Engineer: What surface of the target does the binder cover?

Analyst: A mostly helical face of an acyl carrier protein from the Bacteroidota/Chlorobiota group, where a hydrophobic patch adjoins many acidic side chains. The structures and binding effects we discuss, however plausible, are computed predictions, not measurements.

Engineer: The target sequence is: MKEKIIGIMAEVFEMPINEFPTEITQGNIENWDSLKHLNLIVELEDAFDKSFEPEEIGEMTSMDKIIEMIEK

The starting antibody Fv is: VH: QVQLQQSGPRLVRPSQTLSLTCAISGDSIDTYGIAYSWIRQSPSRGLEWLGRTIFVDSWSNDYAVSVKSRITVNPDTSRNQFTLQLNSVTPEDTALYYCARSDVLNRRGAFEYWGQGTLVTVSS VL: QSALTQPASVSGSPGQSITISCTGTSSNVKGLKRVSWYQQHPDKAPKVLLYDNSKRASGVSSRFSGSKSGNTASLTISGLQAEDQADYHCSSRASPTTMVFGGGTKLTVL

The predicted pose of the binder on its target:
């Protein structure tokens, strides 16, 4: 799961996978602005066949939170 | 209730710029995560998405590859409207033009609201 | 041709059920994204029927249903009525920010 999410992030954020920090958070990835966040959510919903609520979307700012919301 | 009202000329000469306006009522154009698109329809190509403007803390534009070099979509918050400019038109750009509104997150970008359509003819 | 393939026409009799397909034609290995469906009567703007593959837009009859399996989405109209005679279009994302439409299907109610 994590590898699939990182692949999606790399495509959306337009950055190589080897440039990702150990702790993947919005605060640690400069390219992760509001537009990129929206684009990431759209791709995650398609890739995992999910529908996220607005409050969930606002919390999905780290790998751990993203995995948590996908696994619900 | 949201409504989209289109305006603009119906005849444009080849090589000129096609310009259309879409006025929005019932909502502010700068609503977070809402996109405003131009879509055209012709017998030979059917419905063709051309491009959009979207507000996500700031304005961003996205365009179809087929028209990317010639198209501009501009929001105007003071008039609550957005425009299409398509440069260097040819008879191949003759079509029925629609503006449309979509909610990227809550409706997966489906076009829930459409303008009435404007038939634009490009000929000499 | 269109990025999404639909049959050019379908027909059915009042009371029957019909299905219109929408198939991704891209070489993209990710497959068809979530689909929306539109009904268009002559000289009218398209009207959204379904979004997110199967969710009905506000005010749309339960006679309209949708599904998606792999690279193909389907719109099913049950209890066919004369008023269902129209063009039907599918749409999906081509990228995180861009959209494409199918070529359209003319439904005739005989």
């Amino acid at each position: 799961m994590k590898e699939k999410i990182i692949g999606i992030m790399a495509e959306v954020f337009e950055m190589p996978i080897n440039e990702f920090p150990t702790e993947i958070t919005q605060g640690n990835i400069e390219n992760w602005d509001s537009l990129k966040h929206l684009n990431l959510i759209v791709e995650l919903e398609d890739a995992f066949d999910k529908s996220f609520e607005p409050e969930e979307i606002g919390e999905m700012t780290s790998m751990d939170k993203i995995i948590e919301m996908i696994e619900k | 209730q949201v409504q989209l009202q289109q305006s603009g000329p119906r005849l444009v000469r080849p090589s000129q710029t096609l310009s259309l306006t879409c006025a929005i009522s019932g909502d502010s154009i700068d609503t977070y995560g809402i996109a405003y698109s131009w879509i055209r329809q012709s017998p030979s190509r059917g419905l063709e998405w051309l491009g959009r403007t979207i507000f996500v803390d700031s304005w961003s534009n996205d365009y179809a590859v087929s028209v990317k070099s010639r198209i501009t979509v501009n929001p105007d918050t003071s008039r609550n409207q957005f425009t299409l400019q398509l440069n260097s038109v040819t008879p191949e750009d003759t079509a029925l033009y629609y503006c449309a509104r979509s909610d990227v997150l809550n409706r997966r970008g489906a076009f829930e609201y459409w303008g009435q359509g404007t038939l634009v003819t490009v000929s000499s | 041709q269109s990025a999404l393939t639909q049959p050019a026409s379908v027909s059915g009799s009042p009371g029957q059920s019909i299905t219109i397909s929408c198939t991704g034609t891209s070489s993209n290995v990710k497959g068809l994204k979530r689909v929306s469906w539109y009904q268009q009567h002559p000289d009218k703007a398209p009207k959204v029927l379904l979004y997110d593959n199967s969710k009905r837009a506000s005010g749309v009859s339960s006679r309209f249903s949708g599904s998606k399996s792999g690279n193909t989405a389907s719109l099913t109209i049950s209890g066919l009525q004369a008023e269902d005679q129209a063009d039907y279009h599918c749409s999906s994302r081509a990228s995180p920010t861009t959209m494409v439409f199918g070529g359209g299907t003319k439904l005739t109610v005989l």

Numbering is sequential along each chain. H: and L: mark the binder's heavy and light chains, and target residues have no prefix.

In CDR-L3, L:Arg93 rests against Val42 and forms salt bridges with Glu43 and Asp46. What is the predicted binding consequence of L:Arg93His?

Analyst: Decline. No reliable pose emerges, but a shorter, mostly neutral histidine probably cannot bridge both acids.

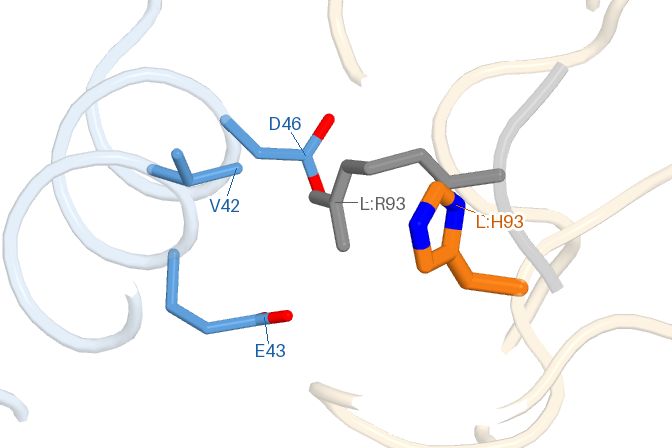
L:Arg93His beside Val42, Glu43 and Asp46, with the old side chain gray, the new one orange and target residues blue. Only one of the repeated predictions is pictured each time, with dashes for its possible hydrogen bonds; a bond that most other predictions lack is treated as absent in the text.

Engineer: L:Lys33, in CDR-L1, pairs with Glu43 and touches Asp46. Does L:Lys33Arg weaken or strengthen the association?

Analyst: It is predicted to strengthen it, making this the best design so far, which we carry forward. Arginine keeps the Glu43 bridge, L:Pro96 trades Asn39 for Glu11 and Val12, and H:Arg108 settles against Glu45. Arginine's broader charged group may seat the loops better on this acidic surface.

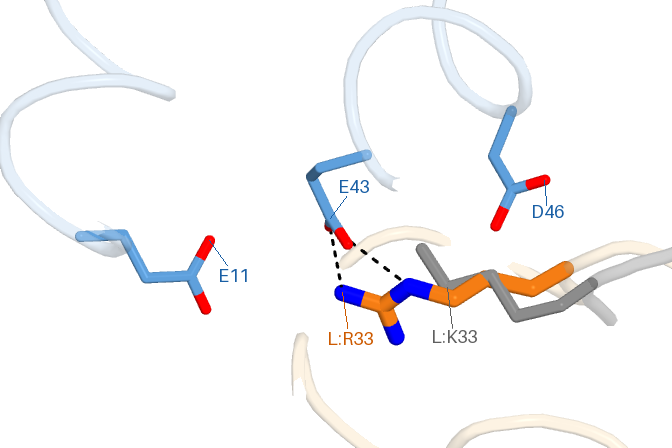
L:Lys33Arg with target Glu11, Glu43 and Asp46.

Engineer: H:Val56, in CDR-H2, lies against Ser34 and Leu35. Does H:Val56Met weaken binding?

Analyst: Yes, severely, by prediction. The pose is uncertain, though the longer side chain may crowd this helix.

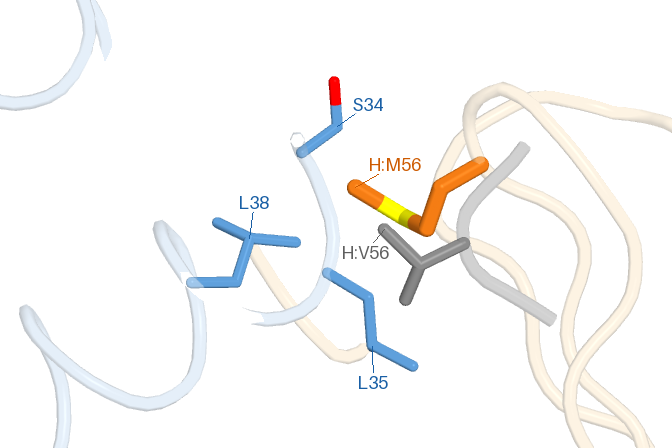
H:Val56Met with target Ser34, Leu35 and Leu38.

Engineer: L:Arg34, in CDR-L1, bridges to Asp46 and Asp49 and hydrogen-bonds to the backbone of Glu45 and Lys50. How does L:Arg34Asn affect the thermodynamic favourability of binding?

Analyst: It is computed to be about the same, so arginine stays. Asparagine touches only Asp46, which loses its bridge to L:Arg93 and sits near the like-charged L:Asp52. The contacts do not explain why this costs so little.

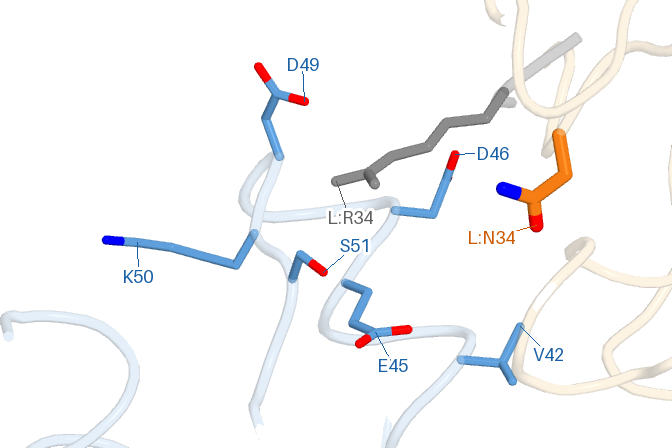
L:Arg34Asn with target Glu45, Asp46, Asp49 and Lys50.

Engineer: L:Arg93Lys keeps the charge facing Val42, Glu43 and Asp46. Briefly, what is the predicted consequence?

Analyst: A steep decline. Lysine holds only Glu43, and L:Arg34 loses its Asp49 bridge. Charge alone seems insufficient without arginine's reach and forked tip.

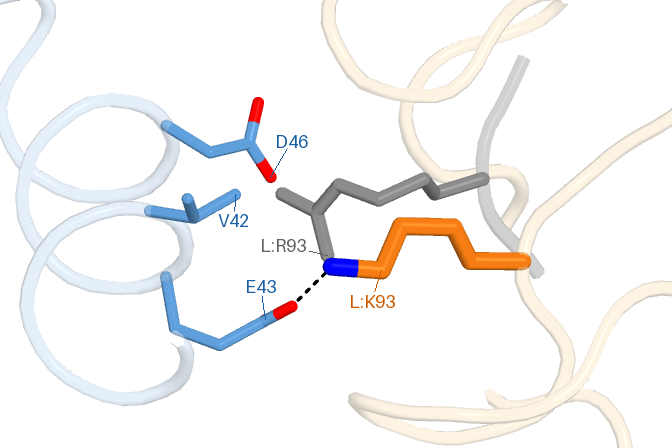
L:Arg93Lys with target Val42, Glu43 and Asp46.

Engineer: H:Arg108, in CDR-H3, forms a salt bridge with Glu45. Does H:Arg108Pro weaken or strengthen the association?

Analyst: Neither, as modelled, and it is not kept. Proline contacts Val42, while L:Arg34 and L:Arg93 lose their Asp46 bridges. New contacts may compensate, or the lost bridges may be worth little.

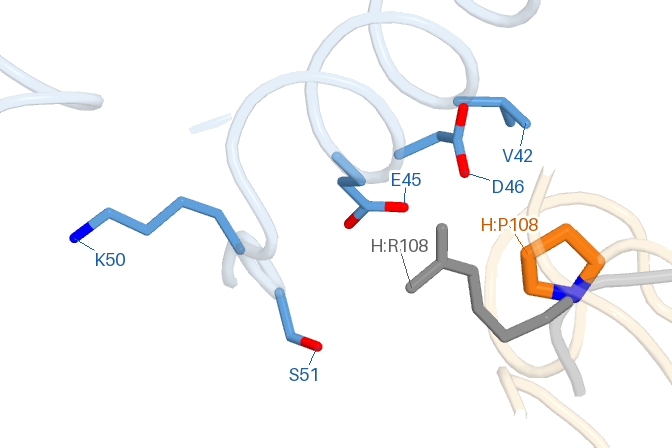
H:Arg108Pro with target Val42, Glu45 and Asp46.

Engineer: Does replacing that same Glu45 partner through H:Arg108Ser weaken binding?

Analyst: No, predicted binding looks unaffected, and arginine remains. Serine makes no lasting contact, but L:Arg34 shifts a bridge from Asp49 to Glu45. With proline also tolerated, this arginine appears dispensable.

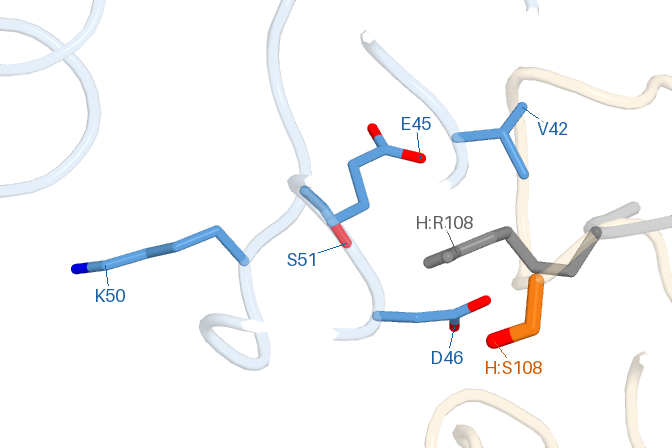
H:Arg108Ser with target Val42, Glu45 and Ser51.

Engineer: H:Arg52, in CDR-H2, only grazes Asn39. What does H:Arg52Thr do to the favourability of binding?

Analyst: It goes down in the prediction. Threonine finds no stable partner, and the light chain's bridges rearrange, with L:Arg93 losing Glu43 and gaining Glu45. H:Arg52 may support the binding geometry indirectly.

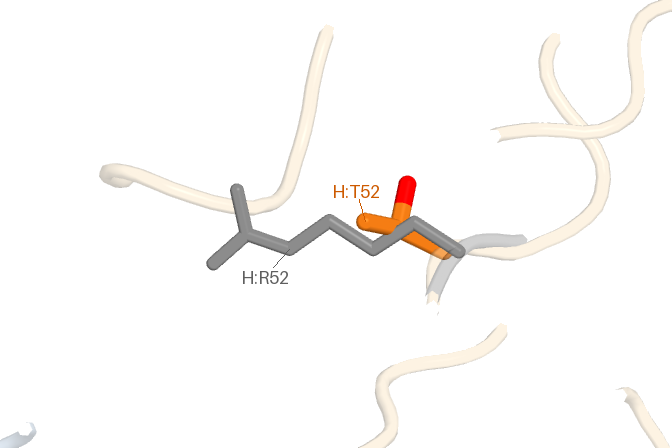
H:Arg52Thr, with the old binder overlaid on the new pose and no target residue near enough to draw.

Engineer: H:Val56Ala shortens the side chain against Ser34 and Leu35. A verdict on the predicted effect?

Analyst: Improvement. It joins L:Lys33Arg in the best design so far. Alanine keeps the Leu35 contact, and H:Ser60 now touches that leucine too. Since methionine fares badly, less bulk probably lets the loop fit the helix better.

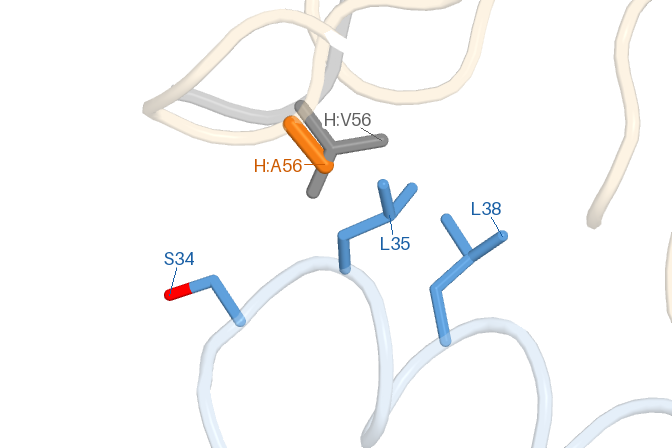
H:Val56Ala with target Ser34, Leu35 and Leu38.

Engineer: Nearby H:Ser58 has no consistent target contact. Does H:Ser58Arg weaken or strengthen the association?

Analyst: It is expected to do neither, so serine stays. Arginine bridges to Asp33 and touches Leu35, but approaches the positive Lys36. Attraction and repulsion may cancel.

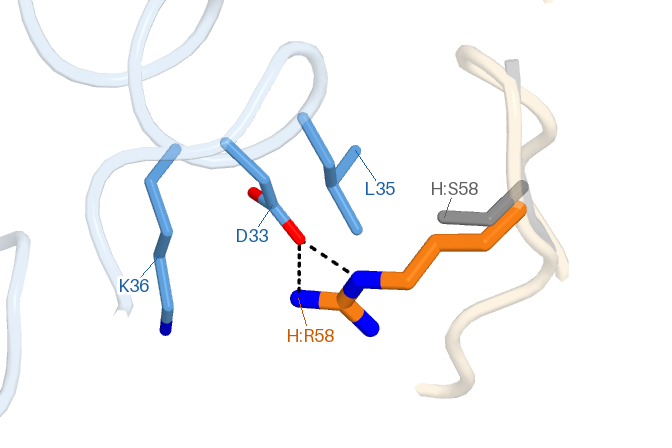
H:Ser58Arg with target Asp33, Leu35 and Lys36.

Engineer: In the same loop, H:Asp57 hydrogen-bonds to Ser34. Does H:Asp57Ile weaken binding?

Analyst: Yes, the predicted loss is large. Isoleucine still touches Ser34, but its side chain cannot accept a hydrogen bond, which is a likely cause. H:Ile54 also loses contact with Leu35.

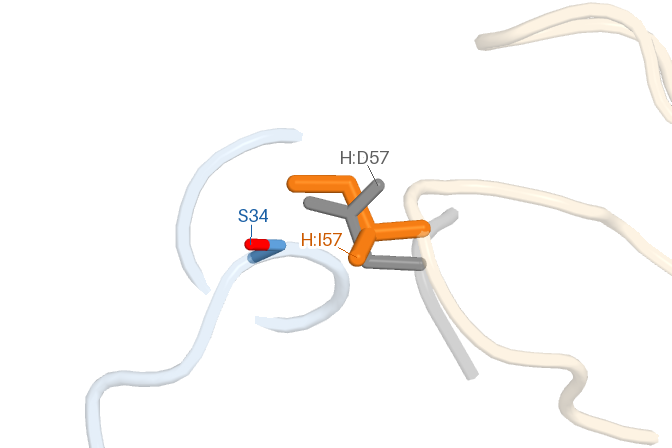
H:Asp57Ile with target Ser34.

Engineer: Back to L:Arg34 and its partners Glu45, Asp46, Asp49 and Lys50. How does L:Arg34Tyr affect the favourability of binding?

Analyst: The computed favourability falls sharply, with no trustworthy pose to inspect. Because neutral asparagine is tolerated, the rigid, bulky ring is a likelier cause than the missing charge.

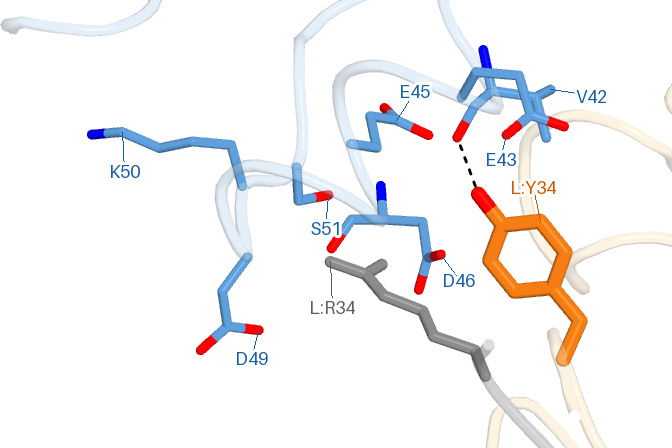
L:Arg34Tyr with target Glu45, Asp46, Asp49 and Lys50.

Engineer: L:Ser95, in CDR-L3, just brushes Glu43. What is predicted for L:Ser95Asp?

Analyst: Decline. Aspartate finds no steady partner, L:Arg93 loses its Glu43 bridge, and L:Pro96 leaves Glu11. A larger, negative residue near these acids may displace the loop.

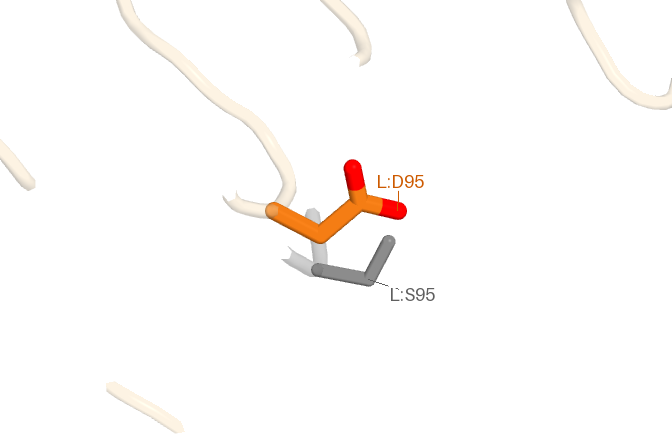
L:Ser95Asp, with no target residue near enough to draw.

Engineer: At that same marginal contact with Glu43, does L:Ser95Tyr weaken or strengthen the association?

Analyst: It greatly weakens the modelled association. Tyrosine gains a hydrogen bond to Glu11, but L:Arg34 loses its Asp49 bridge. As with aspartate, L:Pro96 leaves Glu11 and H:Ile54 leaves Leu35, suggesting that a small serine preserves the wider fit.

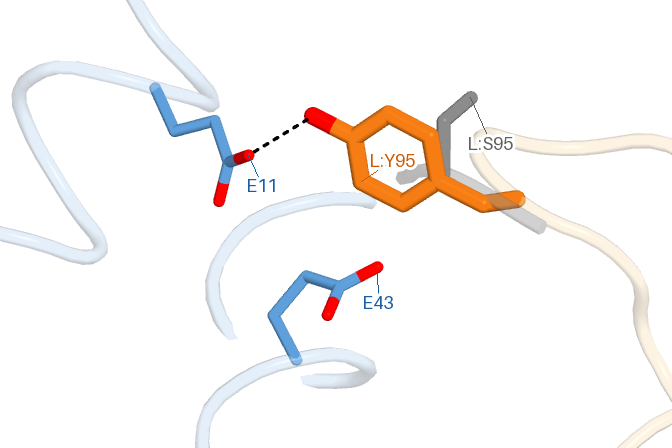
L:Ser95Tyr with target Glu11 and Glu43.

Engineer: L:Arg93Trp puts a large ring where arginine meets Val42, Glu43 and Asp46. Does it weaken binding?

Analyst: Yes, predicted binding is far weaker. Tryptophan keeps none of those contacts, and L:Arg34 shifts a bridge from Asp49 to Glu43. Like histidine and lysine, it apparently cannot match arginine's combination of shape and charge.

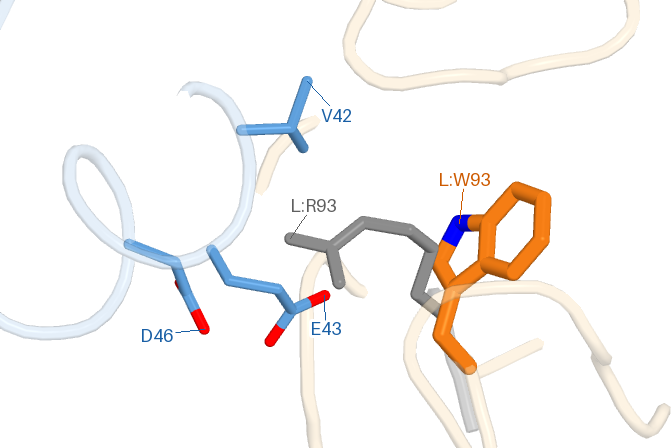
L:Arg93Trp with target Val42, Glu43 and Asp46.

Engineer: H:Ala56 touches only Leu35. How is the favourability of binding affected by H:Ala56Phe?

Analyst: It is predicted to drop steeply. Phenylalanine reaches Ser34, Leu35 and Leu38, yet H:Ile54 loses Leu35 and L:Pro96 loses Glu11 and Val12. Bulk here probably gains local contact at the expense of the overall fit.

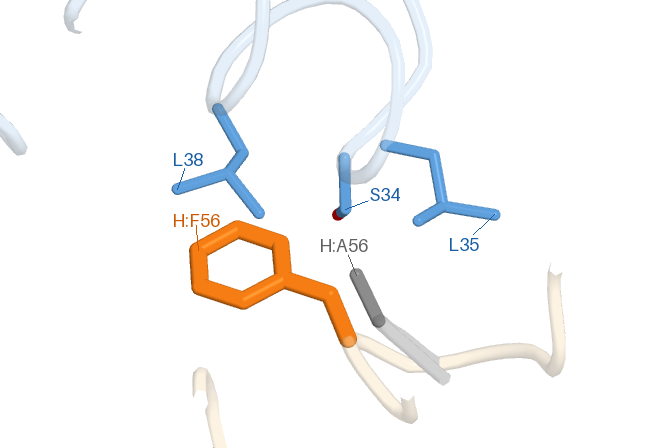
H:Ala56Phe with target Ser34, Leu35 and Leu38.

Engineer: H:Asp57His replaces the hydrogen-bond partner of Ser34 with a polar ring. What is the predicted consequence?

Analyst: Decline. Histidine touches Ser34 without the hydrogen bond. The loss is milder than with isoleucine, but both suggest that this bond matters.

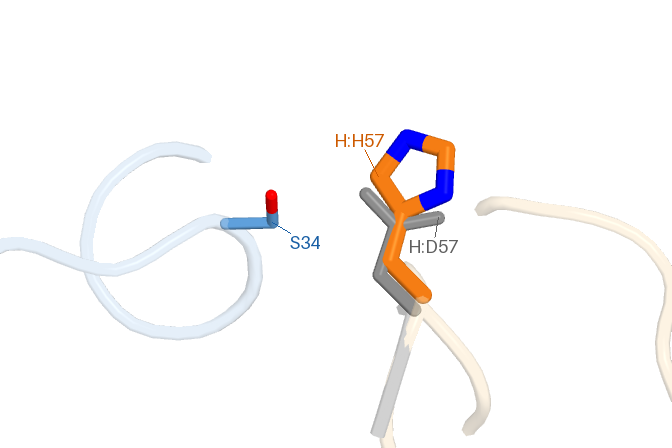
H:Asp57His with target Ser34.

Engineer: Which design is best overall?

Analyst: The one carrying L:Lys33Arg and H:Val56Ala, which is predicted to bind far better than the start. Its interface is modelled with moderate confidence, and there L:Arg33 bridges to both Glu11 and Glu43 while touching Asp46.

Its sequence is: VH: QVQLQQSGPRLVRPSQTLSLTCAISGDSIDTYGIAYSWIRQSPSRGLEWLGRTIFADSWSNDYAVSVKSRITVNPDTSRNQFTLQLNSVTPEDTALYYCARSDVLNRRGAFEYWGQGTLVTVSS VL: QSALTQPASVSGSPGQSITISCTGTSSNVKGLRRVSWYQQHPDKAPKVLLYDNSKRASGVSSRFSGSKSGNTASLTISGLQAEDQADYHCSSRASPTTMVFGGGTKLTVL

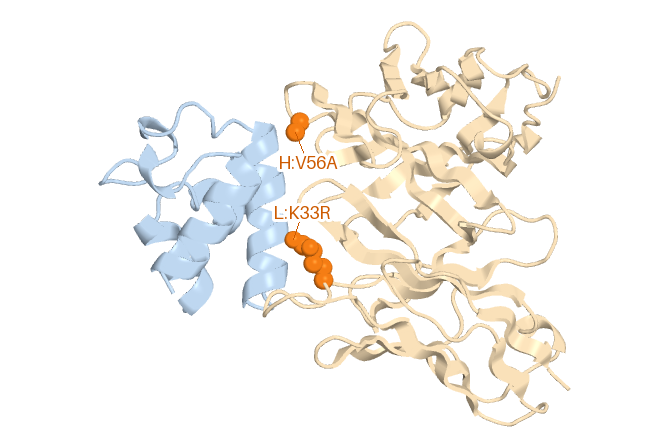
The whole final complex, with the target pale blue, the binder pale orange and the side chains from L:Lys33Arg and H:Val56Ala as orange spheres.

Engineer: What does this target want from a binder?

Analyst: The predictions favour arginine over lysine at L:33 and L:93, facing the acids Glu11, Glu43 and Asp46. At Ser34 and Leu35, they favour a small alanine at H:56 and a hydrogen-bonding aspartate at H:57. L:Lys30, L:Pro96, H:Ile54, H:Ser60 and H:Val104 complete the interface, though no substitution tests them.

They also favour keeping H:Arg52 and L:Ser95, despite their scant contact. By contrast, H:Arg108 tolerates proline or serine, and L:Arg34 tolerates asparagine, so a salt bridge does not by itself show that a residue is needed. They disfavour bulk at H:56, aromatic rings at L:34, L:93 and L:95, and negative charge at L:95 beside the target's acids.